Scientist: The target is a DUF1569 domain-containing protein from Flammeovirga, or possibly one domain of it.

Its sequence is MKKIEALLIDIESKIENHHLLQSTVSEANVGWHIKHSLLVLDSVIEAMKKSDPQKYKWSFKIPRLIVFGMNKIPRGKGKSPKMVRPETYDEASLKADLKVTQQKIADLNTLEKEKYFKHPYFGDLKKKQALKFLMIHTKHHMAIVDDIIKARNK

The starting minibinder, 89 residues long, is SAKRKIRKLIAFLEMILPLNFEDAPEELRNGLKAVLKKLRKAMKESGLDNDKKLMKKANKYKDMLENGEGDPQDILKKVYDLVKEVDAR

Predicted starting complex, target first:
């Protein structure tokens, strides 16, 4: 929880840079990566809230072991589901979105440990695994954001 | 075939051997349990389950993983060596 909250503080400090784009780093601007991260956080938390632990099924998934063993997601691979691909955003809407995500993260304090979400490539992830995935995923996009900002400040 | 299944396990284990699961040890434990389950099934299909030395190692590592004993990174190396040994037979 505290580590994810630190990432949200980092996101908040960078919303003002949402216009910045550097095509050698990413085809998407800073705002896209921020919005995408918030959409994934929101979607995973809501999926866990709605889950039925009796339907959880552990599975053997090679991509999951690789990502959790690397502790990072390779850049430029795969497509996000449409529901977490940003279409429109601005500074005000990103700030509002951040407040929503902050509340959903606070709700995790009372979420049962056996709640899970279904990932299309990783299979069913219980709360602890899902939080690890969210940390890896958010850090991945914030590293891209940092590289865009760094490239534009030179 | 059982031989092809065993070689797929080797290829998978070779992909994860250099990785670091320090922050996700239970993920590695669960993955290795699945590998051993697949190995035991392949050994039964090929008749290698009558080899007492191989079965003793497979059961030992399964028990260690189920009981939370040992470092899963060390167990990974041992499971890899075991699957290689089975492939050599």
């Amino acid at each position: 929880m505290k580590k994810i909250e630190a990432l949200l503080i980092d996101i908040e400090s960078k919303i003002e840079n949402h216009h910045l784009l550097q095509s050698t780093v990413s085809e998407a601007n800073v705002g896209w990566h921020i919005k995408h991260s918030l959409l994934v956080l929101d979607s995973v938390i809501e999926a866990m809230k709605k889950s039925d632990p009796q339907k959880y099924k552990w599975s053997f998934k090679i991509p999951r072991l690789i990502v959790f063993g690397m502790n990072k997601i390779p850049r430029g691979k795969g497509k996000s589901p449409k529901m977490v691909r940003p279409e429109t955003y601005d500074e005000a809407s990103l700030k509002a979105d951040l407040k929503v995500t902050q509340q959903k993260i606070a709700d995790l304090n009372t979420l049962e440990k056996e709640k899970y979400f279904k990932h299309p490539y990783f299979g069913d992830l219980k709360k602890k695994q899902a939080l690890k995935f969210l940390m890896i995923h958010t850090k991945h996009h914030m590293a891209i954001v940092d590289d865009i900002i760094k490239a534009r400040n030179k | 075939s059982a031989k092809r299944k065993i070689r797929k396990l080797i290829a998978f284990l070779e992909m994860i051997l250099p990785l670091n699961f320090e922050d996700a040890p239970e993920e590695l434990r669960n993955g290795l349990k699945a590998v051993l389950k697949k190995l035991r099934k392949a050994m039964k299909e090929s008749g290698l389950d009558n080899d007492k030395k191989l079965m003793k190692k497979a059961n030992k590592y399964k028990d260690m993983l189920e009981n939370g004993e040992g470092d899963p990174q060390d167990i990974l190396k041992k499971v890899y060596d075991l699957v290689k040994e089975v492939d050599a037979r």

Where is the site?

Colleague: It covers the target's helical residues I62, R64, L65, I66, F68, G69, M70, Q129 and K132, plus W58, F60 and N71 in loops. Every structure and outcome here is a computed prediction rather than a measurement. Each variant is compared with the reference, the best design so far.

Scientist: Take E27D, in the binder's second helix. The starting design has no reliable placement on the target, so E27 has no known contacts. Which way does affinity move?

Colleague: Downward; predicted affinity drops. The variant has no reliable placement either, so contacts can't explain why.

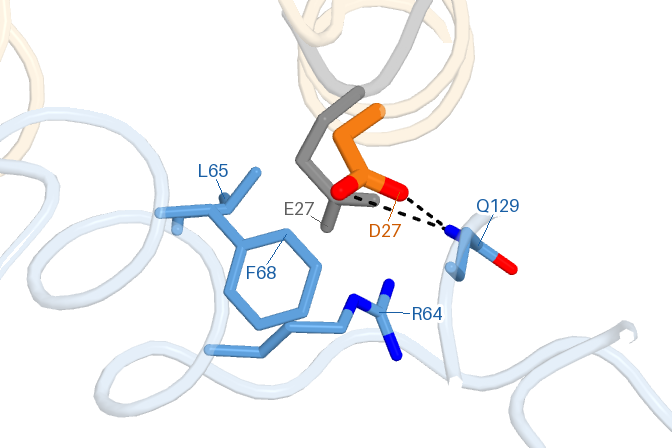
Binder mutation E27D near target R64, L65, F68 and Q129, with the old side chain gray, the new one orange and target residues blue. These views use one predicted model apiece and draw its polar contacts as dashes; the discussion ignores those that don't recur across predictions.

Scientist: N30, in the same helix, also has no contacts we can assign. How would you characterise N30T?

Colleague: Impaired binding, as modelled. Its position on the target remains uncertain, leaving no structural explanation.

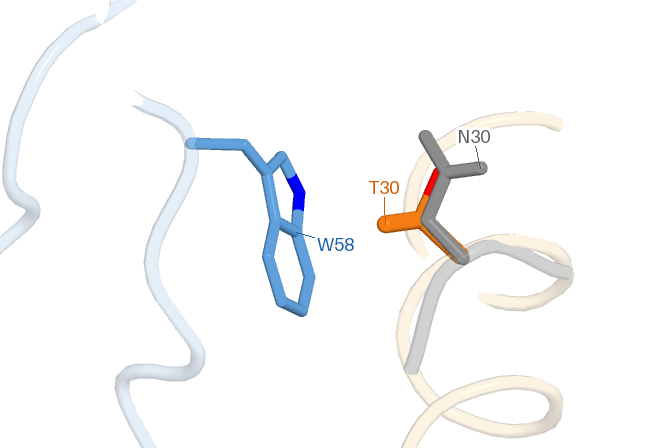
Binder mutation N30T with target W58.

Scientist: A34 is a turn further along, likewise without known partners. Is A34F a gain, loss or wash?

Colleague: A large predicted gain, and it becomes the reference. The binder now settles into a defined position, with F34 against target W58 and F60. A phenyl ring can probably cover aromatic surface that alanine's methyl cannot reach, anchoring the helix.

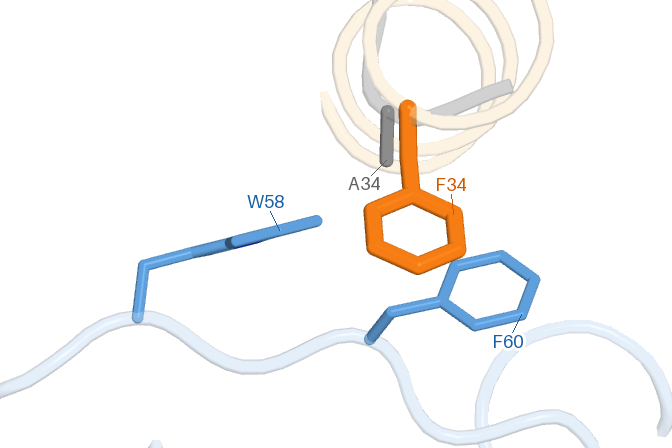
Binder mutation A34F with target W58 and F60.

Scientist: How does binding shift, if at all, when F34G replaces that ring resting on W58 and F60?

Colleague: It shifts sharply downward in the prediction, and the defined placement disappears. Glycine offers those rings no side chain and may also loosen the helix.

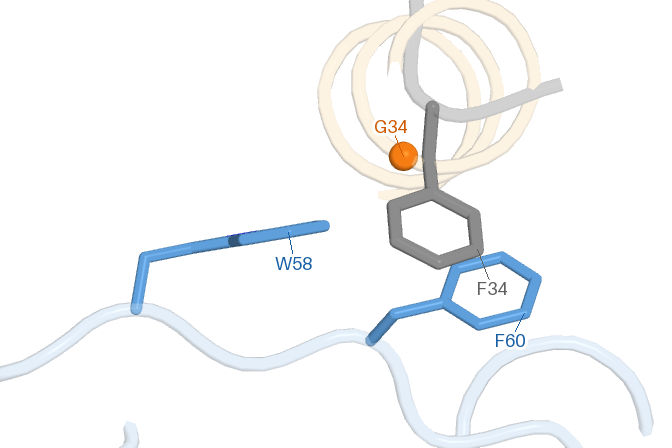
Binder mutation F34G with target W58 and F60.

Scientist: Binder loop residue D23 forms a salt bridge with target K132, and binder N30 touches target W58. What's your verdict on D23E with N30F?

Colleague: A major hindrance to predicted binding. The complex again has no dependable arrangement. A longer acid might misalign the salt bridge, or the new ring might crowd W58, but we can't separate the two.

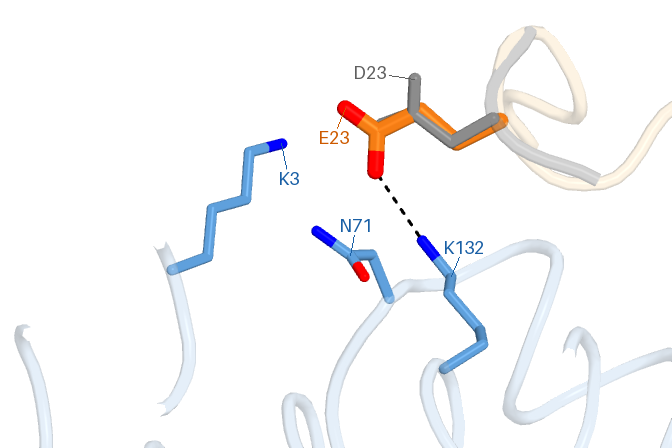
Binder mutation D23E with target K3, N71 and K132.

Scientist: In which direction does F34M move affinity, given the phenylalanine's contacts with W58 and F60?

Colleague: Downward; affinity likely drops. M34 keeps F60 but loses W58, although binder I16 gains contact with target L65 and binder N20 a backbone hydrogen bond to target N71. A flexible chain probably fits this aromatic patch less well than a flat ring.

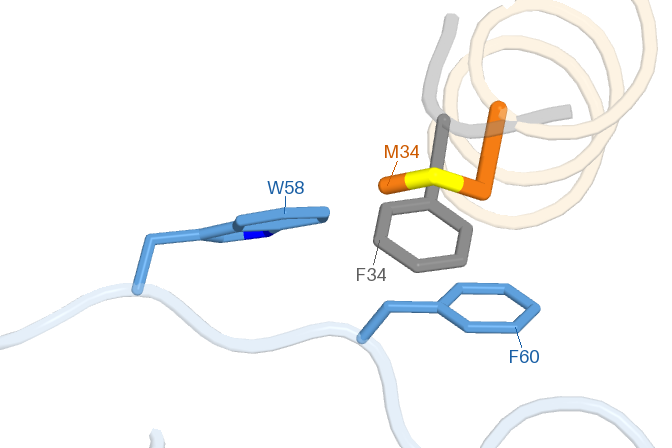
Binder mutation F34M with target W58 and F60.

Scientist: In the binder's loop, N20 makes a backbone-to-backbone hydrogen bond with target G69, while F21 lies against L65, F68 and G69. What comes of N20D with F21Y?

Colleague: Improved predicted binding, so both mutations join the reference. The old contacts persist, Y21 hydrogen-bonds to the backbone of target L65, and D20 adds a backbone hydrogen bond to N71. Binder E27 also reaches L65. Tyrosine plausibly helps by adding a hydroxyl while keeping the ring, but neither mutation can be credited alone.

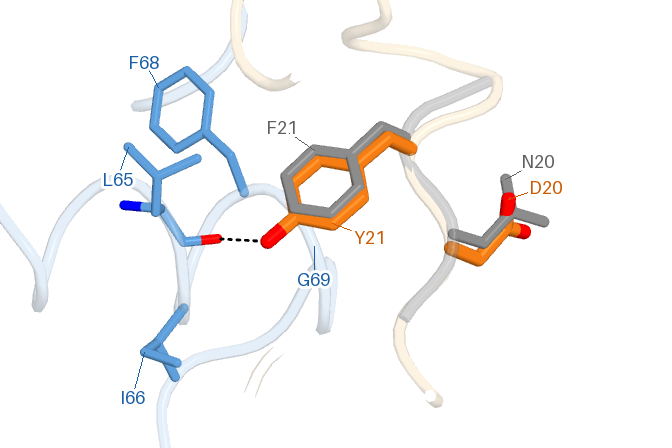
Binder mutations F21Y and N20D with target L65, I66, F68 and G69.

Scientist: Y21 now has that hydrogen bond and touches L65, F68 and G69, and binder loop residue A24 touches F68 too. Y21W with A24S: gain, loss or wash?

Colleague: A predicted loss. W21 keeps L65 and G69 but gives up the hydrogen bond and F68. S24 trades F68 for a hydrogen bond to target K132. Binder L19 loses target I66, and D20 loses its bonds to G69 and N71. The bulkier ring, the polar serine or both may displace the loop.

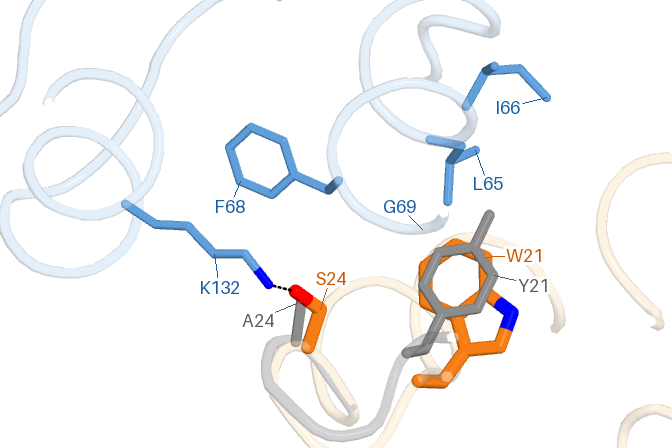
Binder mutations Y21W and A24S with target L65, I66, F68, G69 and K132.

Scientist: M15, in the binder's first helix, touches target I66, and L19 in the loop covers I66, G69 and M70. Does binding shift with M15E and L19I together?

Colleague: It shifts far downward, as computed. Both new residues keep those partners, but D20's hydrogen bonds and Y21's contact with F68 go. Binder I16 gains L65, and D23 hydrogen-bonds to N71 and K132, without making up for it. A charge beside hydrophobic I66 could be costly, or the branched isoleucine could distort the loop.

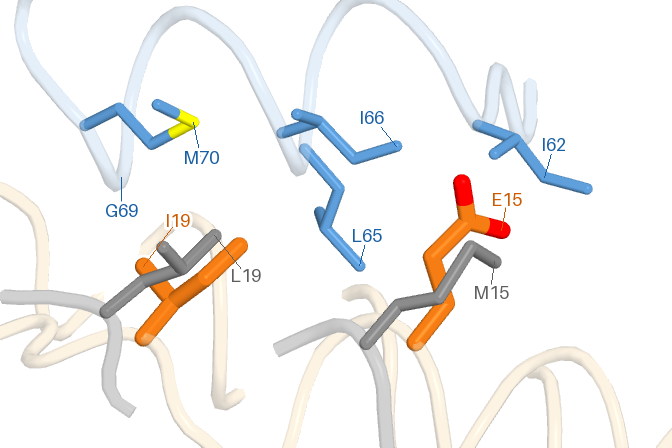
Binder mutations L19I and M15E with target I62, L65, I66, G69 and M70.

Scientist: In this reference, binder E27 lies along target R64, L65 and F68, with a salt bridge to R64 and a hydrogen bond to Q129. Does E27D help, hinder or neither here?

Colleague: It greatly hinders predicted binding. D27 keeps its interactions with R64 and Q129 but loses L65 and F68, and D20's bond to N71 goes too. Charge alone seems insufficient: glutamate's extra methylene probably lets it rest on the hydrophobic surface as well.

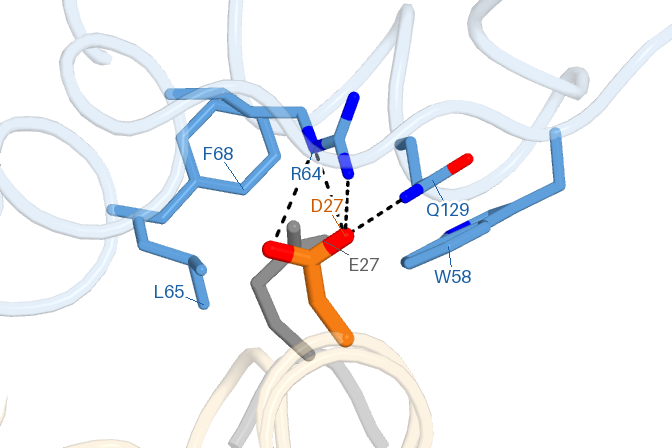
Binder mutation E27D with target W58, R64, L65, F68 and Q129.

Scientist: Its helix neighbour E26 has no persistent contact with the target. Which direction for E26D?

Colleague: Neither; affinity is likely about unchanged, and the reference stays. D26 makes no lasting contact either, which is presumably why the same shortening matters so little here.

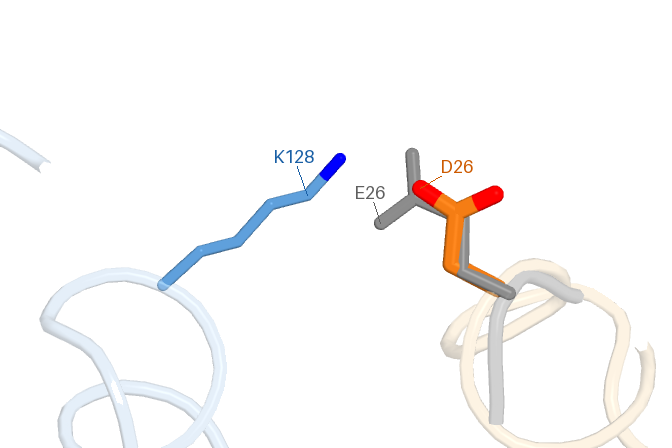
Binder mutation E26D with target K128.

Scientist: With binder A24 against F68, and F34 against W58 and F60, how would you characterise A24D plus F34L?

Colleague: Severely impaired binding in the model. D24 leaves F68 and hydrogen-bonds to target Q129, while L34 holds only F60. Binder L19 loses I66, D20 loses N71 and Y21 loses F68, though I16 gains L65 and D23 a backbone hydrogen bond to target K128. Both mutations plausibly weaken hydrophobic packing, in unknown shares.

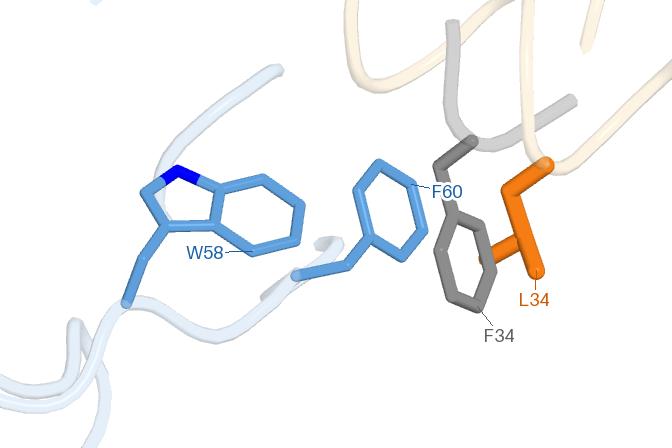
Binder mutation F34L with target W58 and F60.

Scientist: And A24V alone, replacing the methyl that meets F68: gain, loss or wash?

Colleague: A predicted wash, so A24 stays. V24 keeps F68 and adds contact with K132, while D20's bond to N71 disappears. There seems to be room for a slightly larger nonpolar side chain, with no net benefit.

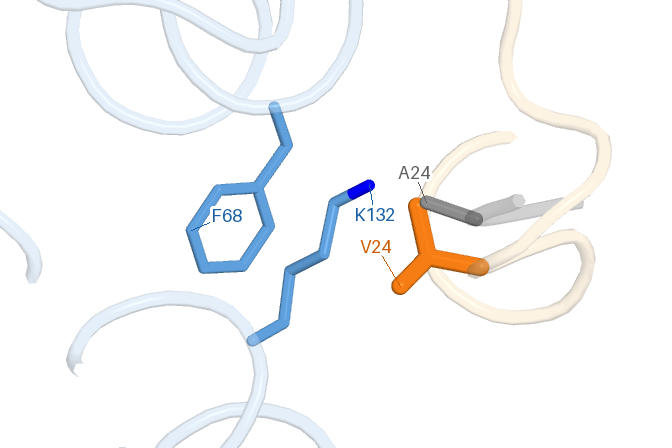
Binder mutation A24V with target F68 and K132.

Scientist: F34 still sits against W58 and F60. How does binding shift with F34G now that D20 and Y21 are present?

Colleague: Steeply downward, by prediction, and the binder no longer has a trustworthy placement. The revised loop apparently can't stand in for the ring.

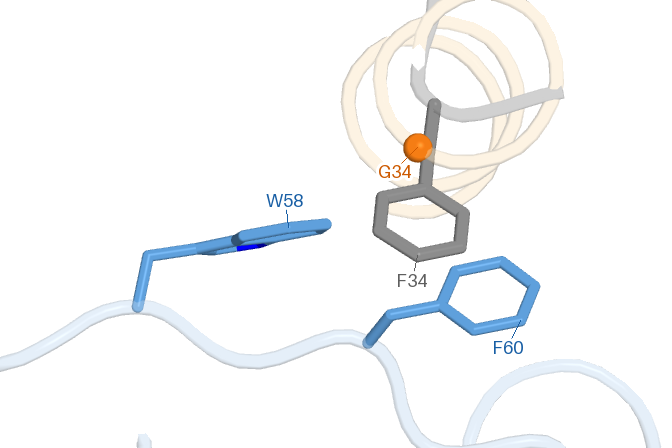
Binder mutation F34G with target W58 and F60.

Scientist: What's your verdict on F34M in this reference, at that same contact with W58 and F60?

Colleague: A hindrance to expected binding. This time M34 reaches both residues, and binder I16 gains L65. Merely touching them therefore seems insufficient; phenylalanine's rigid, aromatic face probably matters.

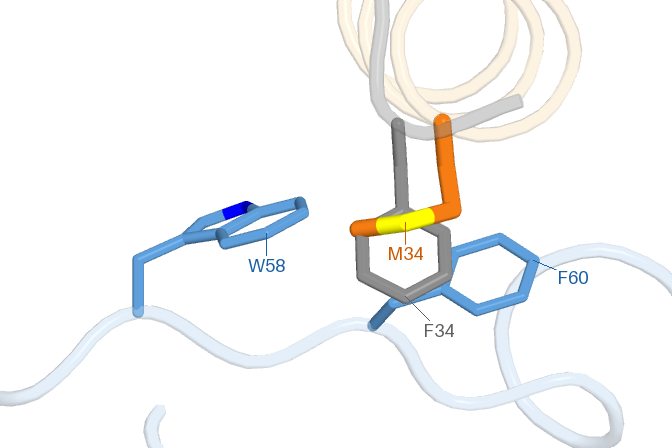
Binder mutation F34M with target W58 and F60.

Scientist: F12, in the binder's first helix, contacts target F60, I62 and L65. Which way does F12L move affinity?

Colleague: Upward; affinity likely rises, and this becomes the reference. L12 touches only I62, while binder I16 now meets L65. The smaller residue may let the helix sit more comfortably, but I16 gains that contact in poorer variants too, so the contacts don't fully explain it.

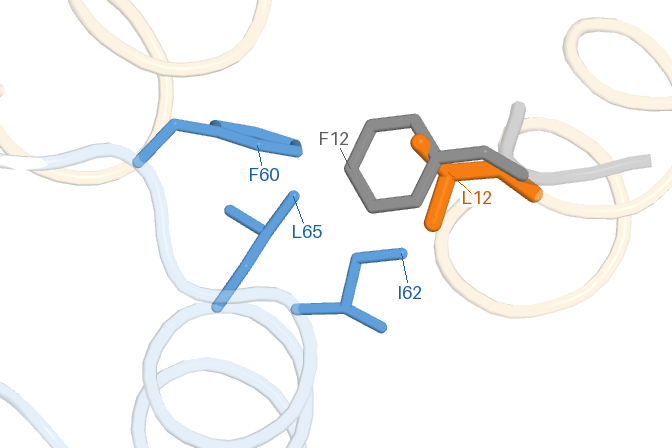
Binder mutation F12L with target F60, I62 and L65.

Scientist: Which design comes out best overall?

Colleague: That one, carrying F12L, N20D, F21Y and A34F. It has a confidently modelled interface and far better predicted binding than the start.

Its sequence is SAKRKIRKLIALLEMILPLDYEDAPEELRNGLKFVLKKLRKAMKESGLDNDKKLMKKANKYKDMLENGEGDPQDILKKVYDLVKEVDAR

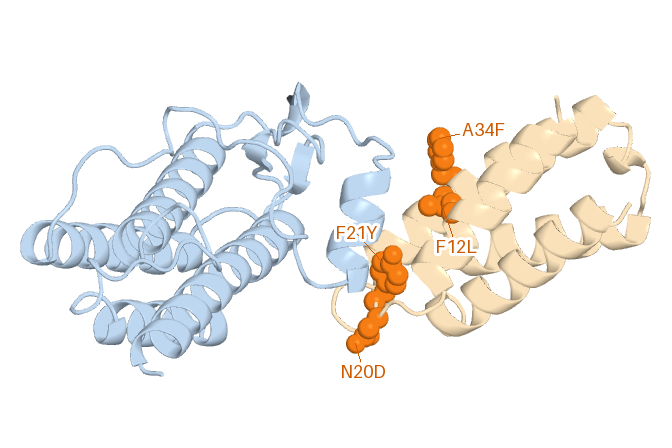
The final complex, with the target pale blue, the binder pale orange and side chains that differ from the start as orange spheres.

Scientist: So what does this target want from a binder?

Colleague: The predictions favor phenylalanine at binder position 34 above all, against target W58 and F60, with N30 alongside W58. They favor glutamate at 27, long enough to lie on L65 and F68 while pairing with R64 and Q129. Leucine is preferred to phenylalanine at 12, and with M15, I16 and L19 it covers the hydrophobic stretch of target I62, L65, I66 and M70. In the loop, D20 and Y21 are favored as a pair, bringing ring packing and hydrogen bonds around L65, G69 and N71. Position 24 accepts alanine or valine beside F68, and 26 takes either acid.

They argue against glycine, alanine or methionine at 34, aspartate at 27 and, on thinner evidence, threonine at 30. The pairs D23E with N30F, Y21W with A24S, M15E with L19I, and A24D with F34L are also disfavored, though the blame within each is unresolved. Throughout, new hydrogen bonds don't appear to compensate for lost packing on the target's hydrophobic surface.